# Interface edits in a minibinder against KdsC

The target is the 3-deoxy-D-manno-octulosonate 8-phosphate phosphatase KdsC from Bacteroidota.

Target sequence: MSLDYSPVKLVLSDVDGVLTDGGLYFTESGDQFKKFHVHDGMGFLLLKKAGIKTGIITSENLELVRLRAQRIQPDHLYMGVGFEEKLHTALAIARQEGISLDEVAYIGDDVNCIALLEKVGFPTCPADAVDAVKNIPGIFQTTRKGGEGAFRELADKILSF

Starting binder sequence: SAEEARIAALVAELMGEIEDGVAEIEDYIAKASPGQKRLRDYFEVDKQWLKNLATEVRNAAASPKVSYNQKLYVIQDGFEDTEWIMNAARSQ

Folding the sequences together gives this model.
Amino acid sequence: MSLDYSPVKLVLSDVDGVLTDGGLYFTESGDQFKKFHVHDGMGFLLLKKAGIKTGIITSENLELVRLRAQRIQPDHLYMGVGFEEKLHTALAIARQEGISLDEVAYIGDDVNCIALLEKVGFPTCPADAVDAVKNIPGIFQTTRKGGEGAFRELADKILSF
Amino acid sequence: SAEEARIAALVAELMGEIEDGVAEIEDYIAKASPGQKRLRDYFEVDKQWLKNLATEVRNAAASPKVSYNQKLYVIQDGFEDTEWIMNAARSQ
């Protein structure tokens, strides 16, 4: 299934299950870790170089995520976003950028993403998203799993690579 | 503390590798012919990624919200990522 991505002006992503595999990694001392994929991060910089804005919306508050955003450099970063606040947050970002959700690509993997996925022009999910998300009509399912380059696959598709 | 000294030493080593990598990529950019805009753009992104990596590592190392083990994790990830980026750039 092929879609014309030329209207995309903003790409939004979750963290857990999209930029990561969704796994919970702890040491015995309680330190939390996340594993990001370098291709996904490079996708953000490639989009930025092409003049396409990016954003991260996550319920996560882990400091390592805030620090990783310094490497990724999204144009928008919203952490600690509640389950019902993702759509509201995305609307606020779109208003700030002067665009509509029809010009937004969004990649999300779980049921708390569905409200936003149903409103964006370019809904996307990774290969291992939950079935409820995969069943959204017209959704682009990446071939790569979360944490394994799913965001980069979307970025490449938008950039016609 | 011994932990602080270890973190500082590892950060200094990584910053040196990043600086060397950035200089090498800058040479690739300078040597790219005028008709190689896409290649030059990829090198520019590699360079910016390394600069951003340096920022992340410095801020992690300085943060009171980041545990010693998390600092070591970020630094090790930085070494591995720098190596991976430089291998990719050299294969262009």

All structures and binding outcomes described here are computational predictions, not experimental measurements.

## 1. Mutant S67K

With S67K, the binder is far less likely to bind, by the model, than the starting design, which serves as the template. Loop residue S67 hydrogen-bonds to target D31. Lysine could in principle pair with that aspartate, but the mutant has no reliably placed complex, suggesting that a long side chain fits poorly here.

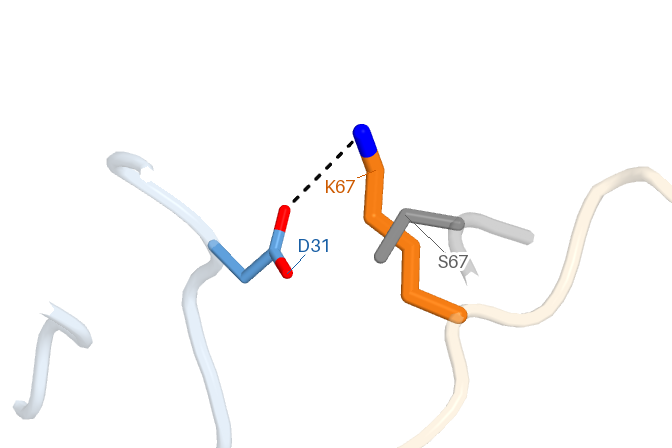
Close-up of S67K near target D31, with the old side chain in gray, the new one in orange and target residues in blue. Each close-up shows one of several predicted models, with close polar atoms joined by dashes; the text follows the consensus of the predictions, so the two can differ.

## 2. Mutant Q70M

Q70M is computed to be unfavorable. In helix 3, binder Q70 hydrogen-bonds to the backbone of target Q32 and rests against F33 and L64. Methionine touches target D31 and F33 but gives up that bond and the L64 contact. Binder N69 also loses its hydrogen bond to target D31, and W49 its contact with target I72. These losses together may explain the decline.

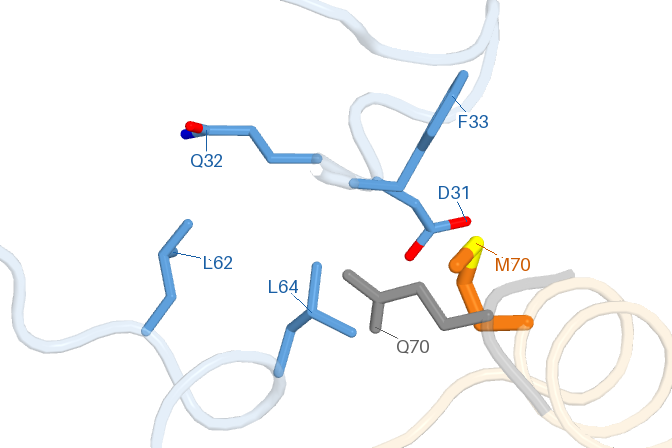
Q70M with target D31, Q32, F33 and L64.

## 3. Mutant K65E

Predicted affinity is much lower with K65E. The template's loop lysine lies against target E63, whereas the mutant yields no dependable binding arrangement. Repulsion between the neighboring carboxylates is a likely cause.

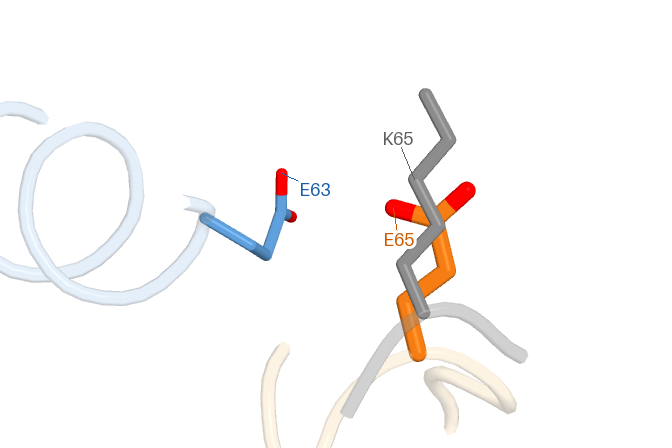
K65E beside target E63.

## 4. Mutant K65R

K65R leaves predicted affinity about the same. Arginine keeps the contact with target E63 and adds a salt bridge to it, but the ion pair brings no evident gain. The starting design remains the template.

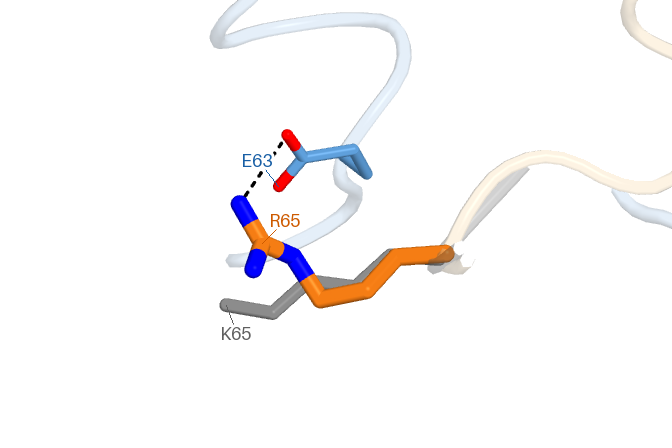
K65R and target E63.

## 5. Mutant V45E

The V45E mutant is expected to be a much weaker binder. In helix 2, binder V45 nestles against target M42, L45 and L46, of which glutamate retains only L45. Binder D41 also loses its packing against target K49, W49 its contact with target I72, and E56 its salt bridge to target R68. A charge on this hydrophobic patch is probably costly to desolvate and may unsettle the helix's fit.

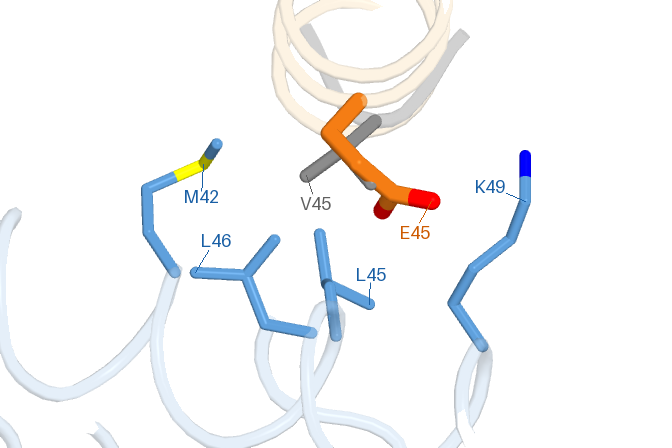
V45E among target M42, L45, L46 and K49.

## 6. Mutant D46M

D46M is computed to be favorable. Both aspartate and methionine only graze target M42 from this helix 2 position, but binder Y42 now meets target M42 and binder V45 reaches target K49. Removing a charge beside the hydrophobic patch may let the helix settle more closely. This mutant becomes the template.

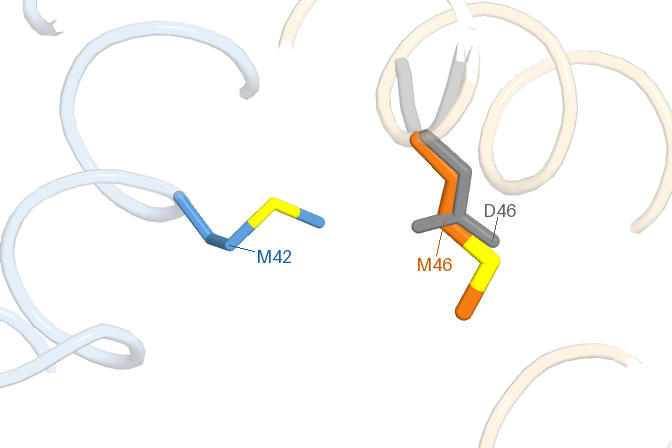
D46M next to target M42.

## 7. Mutant W49Y

Adding W49Y raises predicted affinity. Tyrosine keeps the tryptophan's contacts with target V38, G41, M42, L45 and R71, dropping only I72. Binder M46 now sits against target M42, while binder D41 loses its salt bridge to target K49. The smaller ring may seat helix 2 better, though the contacts alone do not settle the cause. The template now carries D46M and W49Y.

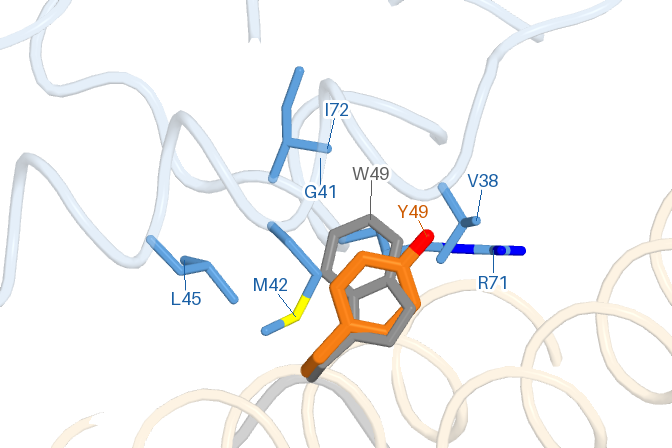
W49Y with target V38, G41, M42, L45, R71 and I72.

## 8. Mutant R38Y

R38Y is computed to be roughly neutral and is not kept. Arginine and tyrosine both lean on target F161 from helix 2, so this contact does not appear to need a positive charge.

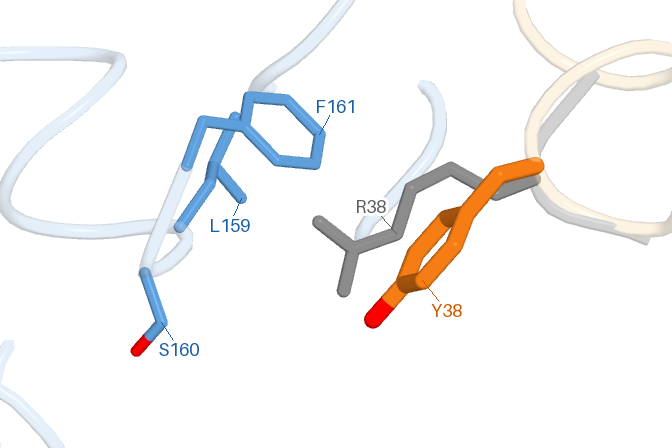
R38Y near target L159, S160 and F161.

## 9. Mutant L53F

By the model, L53F makes the binder less likely to bind. Leucine and phenylalanine each contact target R71 from helix 2, so the contacts do not explain the difference. The larger, rigid ring may be harder to accommodate.

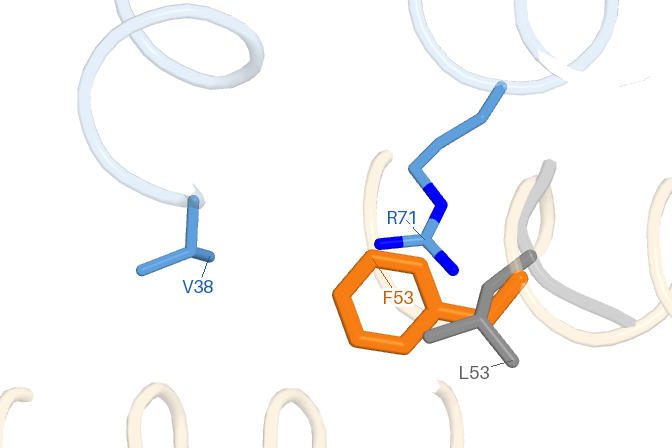
L53F with target V38 and R71.

## 10. Mutant W84F

Predicted affinity is essentially unchanged by W84F, and the template stands. Phenylalanine covers target V38 and H39 from helix 3, as tryptophan does, suggesting that the smaller aromatic ring is sufficient.

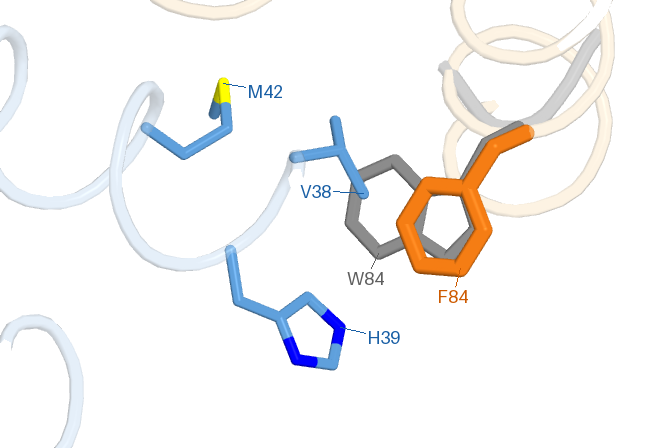
W84F near target V38, H39 and M42.

## 11. Mutant K65N

The K65N mutant is expected to bind about as well as the template, which is retained. Asparagine makes only marginal contact with target E63, where lysine lies against it. Taken with K65E and K65R, this implies that avoiding a negative charge here matters more than supplying a positive one.

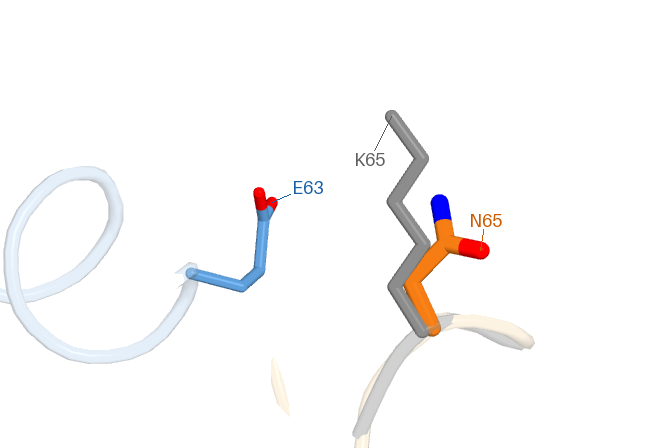
K65N beside target E63.

## 12. Mutant L53I

L53I has little effect on predicted affinity and is not carried forward. Isoleucine preserves the contact with target R71, and binder Q48 picks up a contact with target L45. Set against L53F, this suggests that the position suits an aliphatic side chain of about leucine's size.

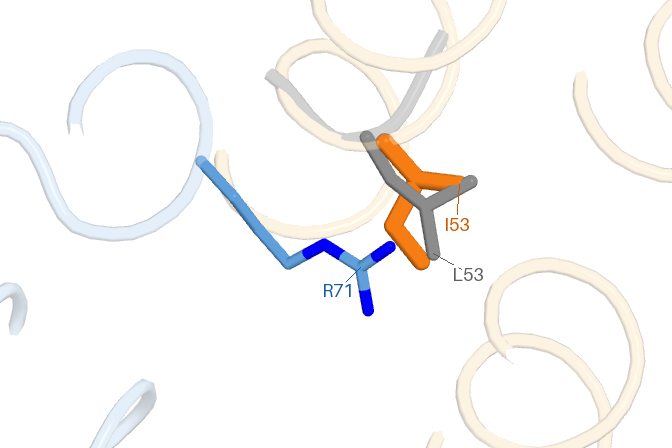
L53I against target R71.

## 13. Mutant G78Q

With G78Q, the binder is about as likely to bind, by the model, so the template is unchanged. Like glycine, glutamine only brushes target R71 from helix 3. Binder E56 loses its packing and salt bridge with target R68, at no apparent net cost.

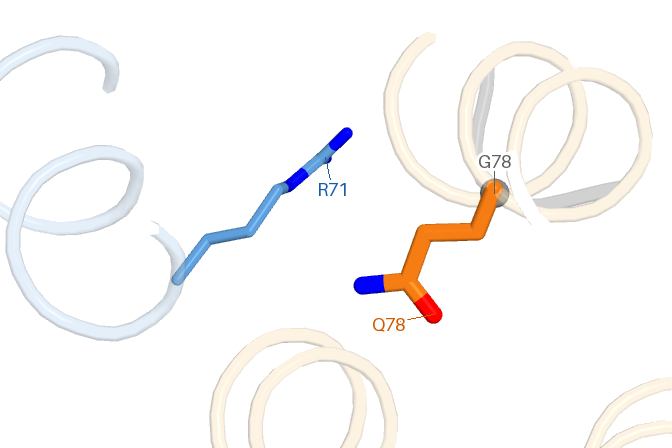
G78Q near target R71.

## 14. Mutant Q70I

Q70I is computed to be about neutral and is not adopted. Like methionine, isoleucine contacts target D31 and F33 and forfeits the Q32 backbone hydrogen bond and the L64 contact, so those interactions are evidently not essential. Binder E56 also stops packing against target R68. Here, however, binder N69 trades its hydrogen bond to target D31 for one to S29, which may supply compensation that Q70M lacks.

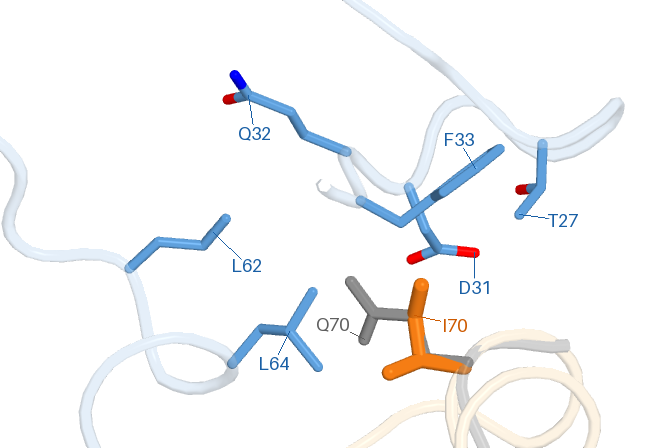
Q70I with target D31, Q32, F33 and L64.

## 15. Mutant D81E

Predicted affinity holds roughly steady with D81E, and the template stays. In helix 3, binder D81 touches target V38 and forms a salt bridge with R71. The longer glutamate keeps these and also pairs with target R68, which gains a hydrogen bond from binder Y49 but loses its packing and salt bridge with binder E56. The arginine seems to exchange partners without net benefit.

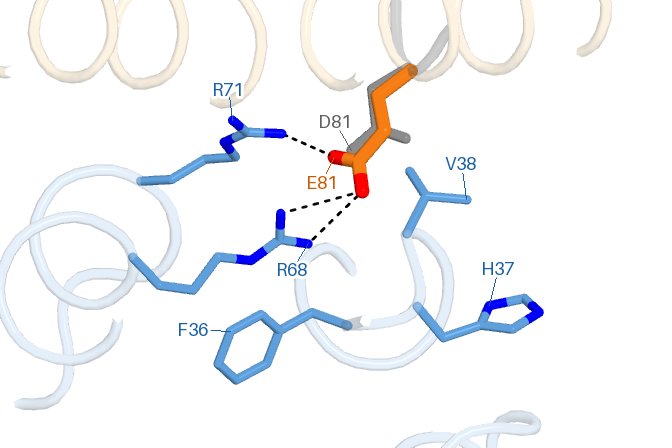
D81E with target V38, R68 and R71.

## Final design

The best design carries D46M and W49Y. It is expected to be a much stronger binder than the starting design, and its interface is predicted with confidence.

Final binder sequence: SAEEARIAALVAELMGEIEDGVAEIEDYIAKASPGQKRLRDYFEVMKQYLKNLATEVRNAAASPKVSYNQKLYVIQDGFEDTEWIMNAARSQ

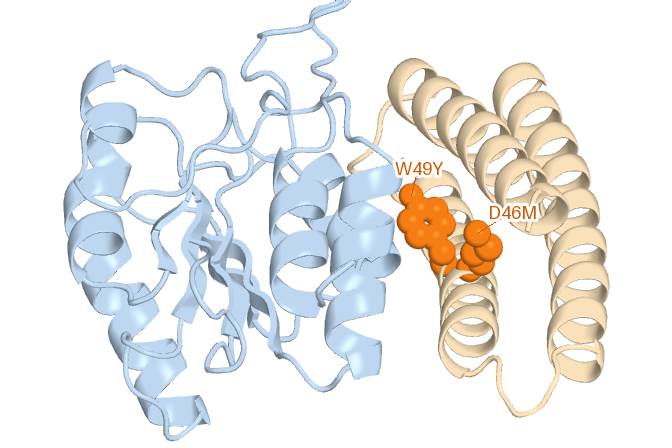
The final complex, with the target in pale blue, the binder in pale orange and the side chains that differ from the start as orange spheres.

## What the target wants from a binder

The predictions favor nonpolar coverage of the target surface formed by V38, G41, M42, L45 and L46. On the binder, this means valine rather than glutamate at 45, methionine rather than aspartate at 46, and tyrosine over tryptophan at 49. Binder Y42 and I85 add to this packing, and either tryptophan or phenylalanine serves at 84.

Target R68 and R71 are met by the binder's acidic E56, D77 and D81, with glutamate equally acceptable at 81. Leucine or isoleucine at binder position 53 suits target R71 better than phenylalanine. Binder N52, N59 and Y73 contribute hydrogen bonds in the model but are untested.

Near target D31 and F33, the predictions favor serine over lysine at binder position 67, and glutamine or isoleucine over methionine at 70. Binder position 65 accepts lysine, arginine or asparagine opposite target E63. The edits most strongly disfavored by the model are glutamate at 45 or 65 and lysine at 67.